User: My target is a GIY-YIG domain-containing protein from Bacteroidota: MKFYYVYILKCSDGLTNTGITNDISRRLEEHQKGLNKSSFTYKRRPVELIFHQEFNDVKQAIYFEKKVKKWSAKKKYALANGNFDLIQILAECRNASHSNFKPEY

My starting minibinder has 77 residues: QRELERFIEQQLRRMERVFADDEASRDLFRRFRARRARGESLEAALRAMLARLESGPPHAFTAFLQTQARRYLRLLQ

Structure prediction before any mutation:
């Protein structure tokens, strides 16, 4: 089974780059090292990986990437910062448990 | 458990806003909210959301939404 990743990079100027790859670590290294001088990221290094999503179906990865690529940077940041991964969820839940937290509805 | 559910609800509301311009995603969240309004538990409503994602035709955000629903369900067990 092959896996594909759609990713969002934050560039040095705050603009975003959206792409698809089968190897997220190698692709990030390629962007950081500037191996492609015609790349959007070449003059905007360093870059930061702010979002990725794994897919086991390349067609769904392409469809997701094409939709997200058209989003404004603000909306892409909302997706990345709304970060729904387990690590962030657990960290925020742990902080709430350590305060006498009474949520407003 | 209560704090966890409130946090998950907050993340679901953020997600709903992120996908607000995608009709398939809007319909998915509308159905989720209807179940919650009828008094279904967060776990039950999430299981229904996941089931609909798995049985329906895939759209651009199906895989992402499945991933999040599965994560939240694991946290609630």
């Amino acid at each position: 089974m092959k896996f594909y990743y759609v990713y969002i990079l934050k560039c040095s100027d705050g603009l975003t780059n959206t792409g698809i790859t089968n190897d997220i670590s190698r692709r990030l290294e390629e962007h950081q090292k500037g191996l492609n001088k015609s790349s959007f990221t070449y003059k905007r290094r360093p870059v930061e990986l702010i979002f990725h999503q794994e897919f086991n179906d390349v067609k769904q990865a392409i469809y997701f990437e094409k939709k997200v690529k058209k989003w404004s940077a603000k909306k892409k940041y909302a997706l990345a910062n709304g970060n729904f991964d387990l690590i962030q969820i657990l960290a925020e839940c742990r902080n709430a448990s350590h305060s006498n937290f009474k949520p407003e509805y | 458990q209560r704090e966890l559910e409130r946090f998950i609800e907050q993340q679901l509301r953020r997600m709903e806003r992120v996908f607000a311009d995608d009709e398939a995603s809007r319909d998915l969240f509308r159905r989720f909210r209807a179940r919650r309004a009828r008094g279904e538990s967060l776990e039950a409503a999430l299981r229904a959301m996941l089931a609909r994602l798995e049985s329906g035709p895939p759209h651009a955000f199906t895989a992402f939404l499945q991933t999040q629903a599965r994560r939240y369900l694991r946290l609630l067990q």

Where does it sit?

Model: The structures and binding effects here are computed, not measured. The binder's first helix lies against target Trp71, Ala78, Leu79, Phe84 and Ile89. A binder loop meets target Tyr63, Phe64 and Lys67, and the fourth helix reaches target Phe51, Gln53, Phe55 and Leu86. The starting design is the parent sequence until a variant improves on it.

User: Can I order binder arginine 6 to leucine without worrying about losing binding?

Model: Yes, predicted binding holds steady. Neither side chain makes a lasting target contact from this first-helix position. The parent sequence keeps Arg6.

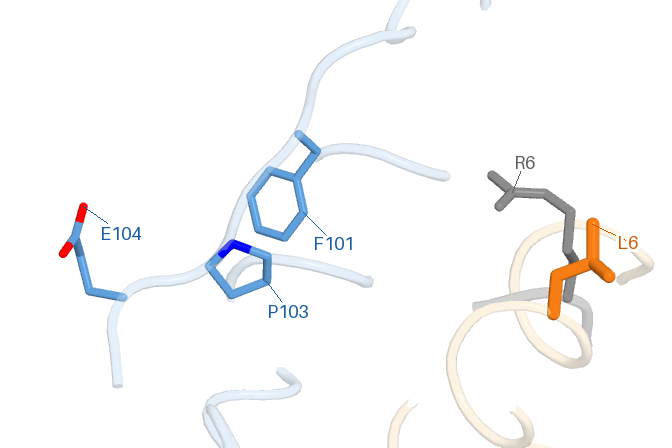
Arginine 6 to leucine, with the old side chain gray, the new one orange, and target Phe101, Pro103 and Glu104 blue. These views use one predicted model apiece and draw its polar contacts as dashes; the text goes by what most predictions agree on, which may be fewer bonds.

User: Rate phenylalanine 19 to tyrosine: helps, hurts, or neutral?

Model: It hurts predicted binding badly. Phe19, in the first helix, rests against target Trp71, whereas the variant has no reliable placement. The added hydroxyl may be too bulky or polar here.

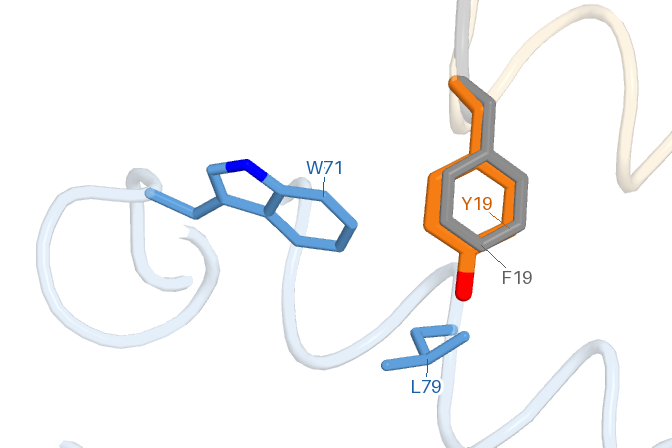
Phenylalanine 19 to tyrosine, overlaid on the earlier pose, with target Trp71 and Leu79.

User: Is binding diminished with alanine 60 to asparagine plus alanine 63 to phenylalanine?

Model: Yes, greatly, in the prediction. Binder Ala60 in the loop meets target Tyr63 and Lys67, and Ala63 in the fourth helix meets target Phe55. The variant cannot be placed with confidence. Either larger side chain might crowd the interface.

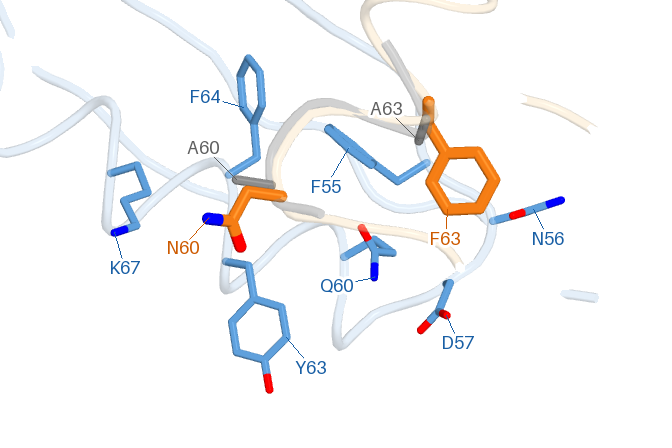
Alanine 60 to asparagine and alanine 63 to phenylalanine, with target Phe55, Gln60, Tyr63 and Lys67.

User: Can I order threonine 67 to aspartate without losing binding?

Model: Yes, binding is expected to improve. Both residues hydrogen-bond from the fourth helix to target Gln53, but the charged carboxylate may be a better acceptor for its amide. Asp67 joins the parent sequence.

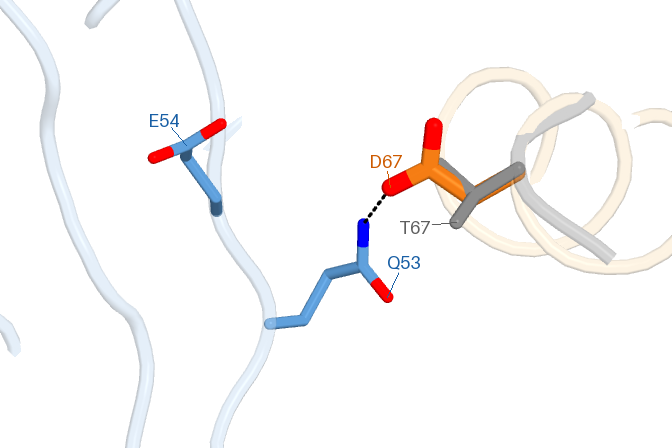
Threonine 67 to aspartate, with target Gln53 and Glu54.

User: How does alanine 63 to valine rate?

Model: It helps predicted binding. Valine keeps the contact with target Phe55 and also reaches target Gln60, suggesting that its extra methyl groups fill spare room. Val63 is carried forward.

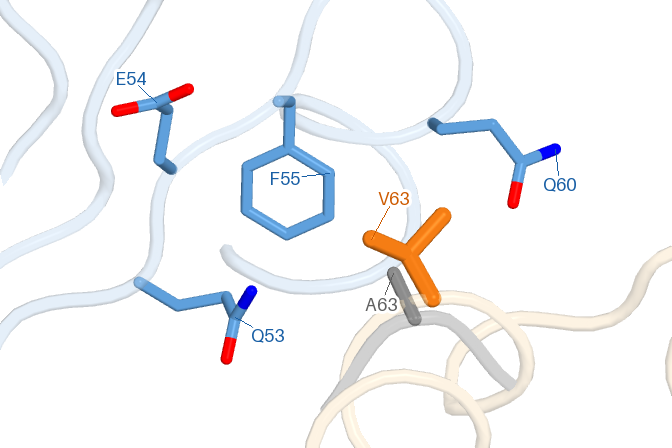
Alanine 63 to valine, with target Phe55 and Gln60.

User: Is binding diminished by alanine 60 to proline?

Model: Yes, modelled binding is diminished. Both residues touch target Tyr63 and Lys67, so the contacts do not explain it. Proline may restrict the loop's backbone unfavorably. Ala60 stays.

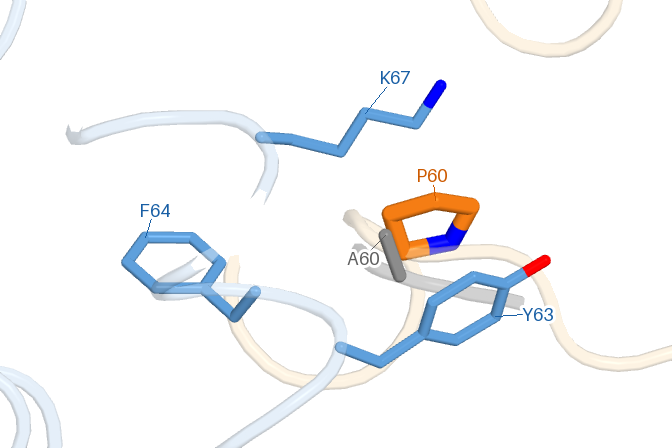
Alanine 60 to proline, with target Tyr63, Phe64 and Lys67.

User: Can I safely order valine 18 to leucine?

Model: Yes, binding is predicted to stay about level. Val18, in the first helix, touches target Trp71 and Ala78; leucine touches target Trp71, Lys75 and Leu79. Both make a backbone hydrogen bond to that lysine. The binder shifts, bringing its Met15 and Phe64 against target Phe84, without a net gain. Val18 stays.

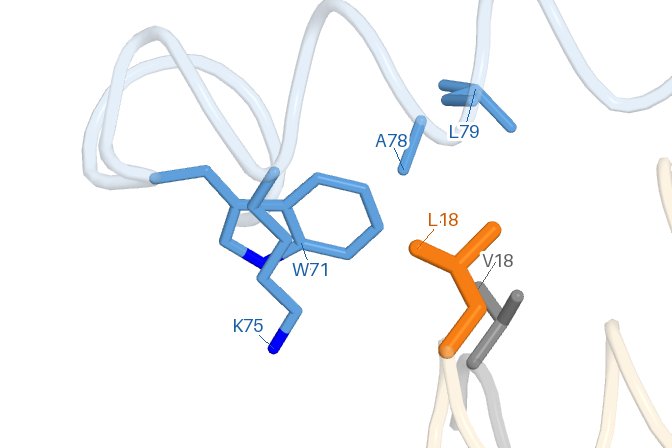
Valine 18 to leucine, with target Trp71, Lys75, Ala78 and Leu79.

User: Does phenylalanine 19 to tryptophan help, hurt, or neither?

Model: It hurts severely in the prediction. Tryptophan retains target Trp71 and adds target Leu79, while binder Gln11 gains a hydrogen bond to target Asp85. These gains do not explain the loss; the larger ring may fit poorly.

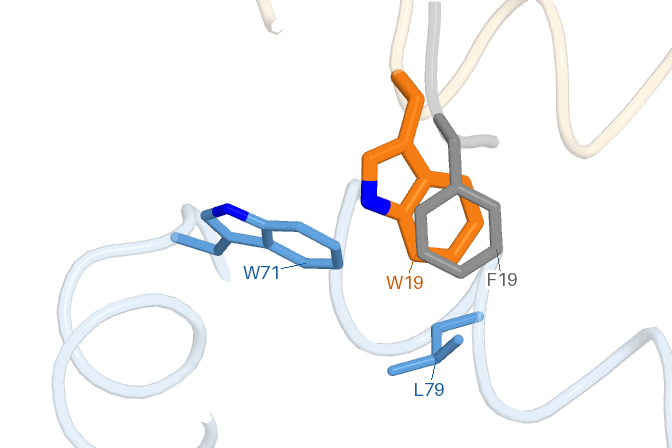
Phenylalanine 19 to tryptophan, with target Trp71 and Leu79.

User: Is binding diminished with phenylalanine 64 to aspartate plus glutamine 68 to phenylalanine?

Model: Yes, predicted binding falls sharply. In the fourth helix, binder Phe64 nestles among target Phe51, Gln53, Phe64 and Leu79, while binder Gln68 only grazes target Asn83. The variant has no dependable pose. A charge in that largely nonpolar pocket is a plausible cause, though the edits are not separated.

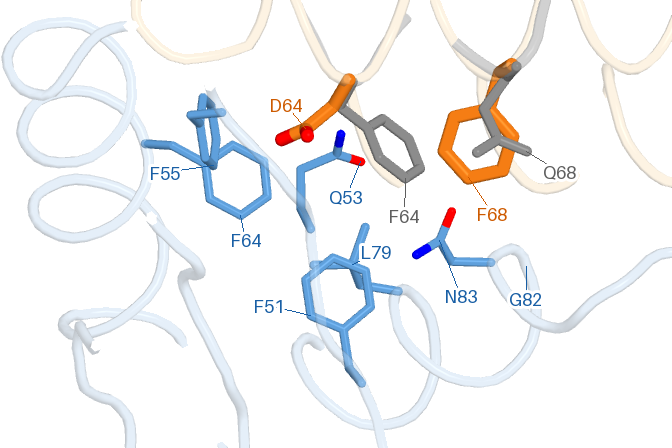
Phenylalanine 64 to aspartate and glutamine 68 to phenylalanine, overlaid on the earlier pose, with target Phe51, Phe64, Leu79 and Asn83.

User: Can I order aspartate 67 to asparagine with arginine 71 to valine and keep binding?

Model: No, a large drop is predicted. Binder position 67 goes from hydrogen-bonding target Gln53 to merely brushing it, and binder Phe64 loses its contact with that glutamine. One turn along, Arg71 skims target Asn83 and Leu86, and valine skims target Leu86 and Leu90. Loosening around Gln53 may matter, but either edit could contribute.

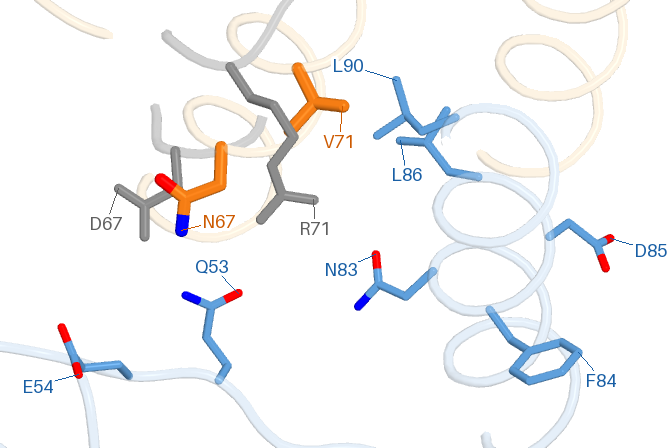
Aspartate 67 to asparagine and arginine 71 to valine, with target Gln53, Asn83, Leu86 and Leu90.

User: Rate phenylalanine 7 to arginine.

Model: Neutral, by prediction. Phe7, in the first helix, leans on target Leu86 and Ile89. Arginine keeps only Ile89, perhaps through the nonpolar stretch of its side chain. Phe7 stays.

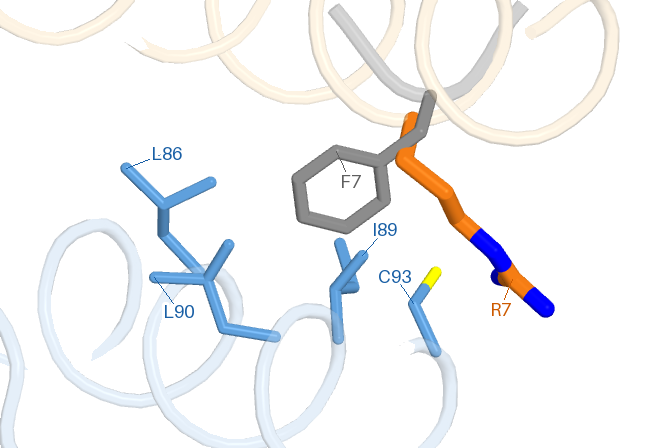
Phenylalanine 7 to arginine, with target Leu86 and Ile89.

User: Is binding diminished with glutamate 9 to aspartate plus phenylalanine 19 to leucine?

Model: No, predicted binding is enhanced. Position 9, in the first helix, has no lasting target contact either way. Leu19 preserves the contact with target Trp71, and binder Arg14 gains one with target Asn81. A smaller nonpolar residue may fit better beside the tryptophan, but neither edit is tested alone. Both enter the parent sequence.

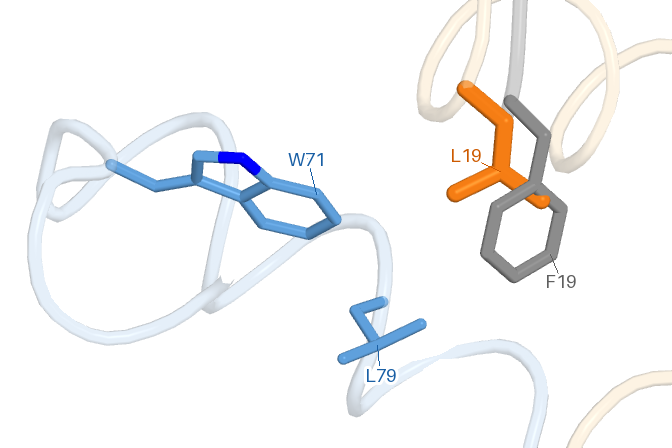
Phenylalanine 19 to leucine, with target Trp71 and Leu79.

User: Can I order leucine 4 to tyrosine without sacrificing binding?

Model: Yes, binding is expected to hold. Leu4, early in the first helix, now only brushes target Ile89. Tyrosine reaches target Leu90 and hydrogen-bonds to target Arg94, yet these contacts bring no clear benefit. Leu4 stays.

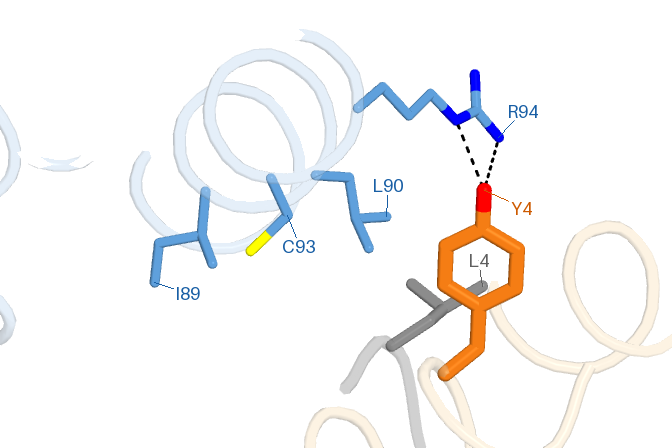
Leucine 4 to tyrosine, with target Ile89, Leu90 and Arg94.

User: Rate valine 18 to phenylalanine: helps, hurts, or neutral?

Model: It hurts modelled binding greatly. The contact with target Ala78 and the backbone hydrogen bond to target Lys75 survive, but packing against target Trp71 and Lys75 is lost. Binder Arg14 also leaves target Asn81. The rigid ring may be too large for a space that accepts valine or leucine.

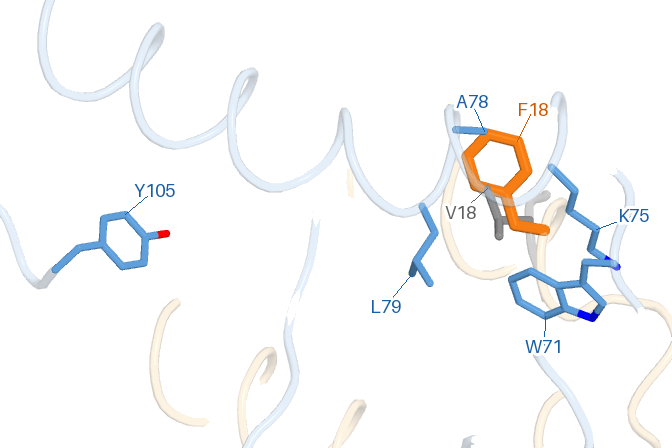
Valine 18 to phenylalanine, with target Trp71, Lys75 and Ala78.

User: Is binding diminished by reverting valine 63 to alanine?

Model: Yes, computed binding weakens. Alanine holds on to target Phe55 but loses target Gln60. The binder shifts, and its Asp22 gains a salt bridge to target Lys67, apparently too little to compensate. Val63 stays.

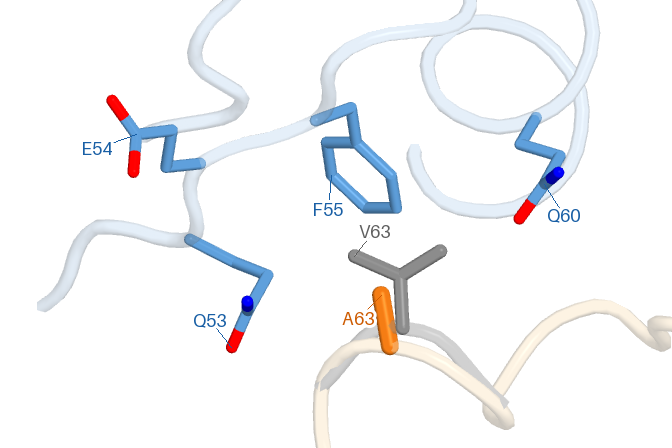
Valine 63 to alanine, with target Phe55 and Gln60.

User: Can I order leucine 75 to glutamine without losing binding?

Model: Yes, little change is predicted. Leu75, in the fourth helix, lies against target Leu86 and Leu90, while glutamine has no persistent contact. The binder moves and its Arg14 hydrogen-bonds to the backbone of target Leu79, possibly offsetting the loss. Leu75 stays.

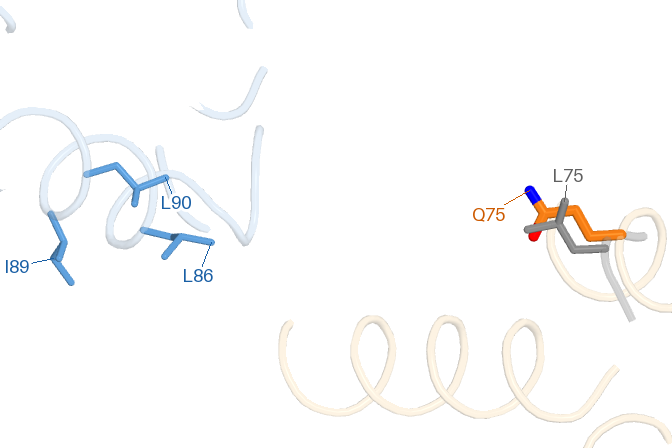
Leucine 75 to glutamine, with target Leu86, Ile89 and Leu90.

User: How does arginine 71 to methionine rate?

Model: It hurts predicted binding. In the current parent sequence, Arg71 hydrogen-bonds to target Asn83. Methionine lacks arginine's donor groups and finds no lasting partner, which may explain the drop. Arg71 stays.

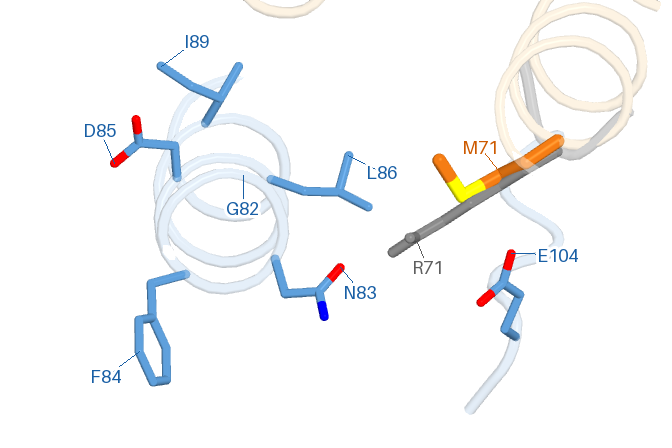
Arginine 71 to methionine, with target Asn83, Phe84 and Leu86.

User: Which design is best overall, and what does this target want?

Model: The best carries Asp9, Leu19, Val63 and Asp67: QRELERFIDQQLRRMERVLADDEASRDLFRRFRARRARGESLEAALRAMLARLESGPPHAFTVFLQDQARRYLRLLQ

It is predicted to bind far better than the start, with a confidently modelled interface.

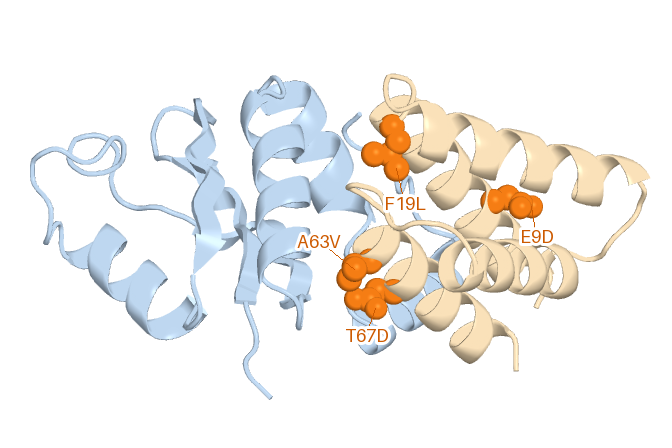
The final complex, with the target pale blue, the binder pale orange and the changed side chains as orange spheres.

The predictions favor a nonpolar core with closely fitted side chains. Binder Phe61, never edited, lies against target Phe64, Lys67 and Trp71, and binder Phe64 sits by target Phe51 and Leu79. Around these rings, the favored binder residues are alanine at 60, valine at 63, valine or leucine at 18, and leucine at 19, the last tested only alongside Asp9.

They also favor polar partners around that core: binder Asp67 for target Gln53 and binder Arg71 for target Asn83. The unedited binder Asp21 forms a salt bridge with target Lys75. Binder positions 4, 6, 7 and 75 tolerate the edits tried.

In the binder, the predictions argue against phenylalanine at 18, tyrosine or tryptophan at 19, proline at 60 and methionine at 71, as well as the pairs Asn60 with Phe63, Asp64 with Phe68, and Asn67 with Val71. Fit appears to matter more than simply adding contacts.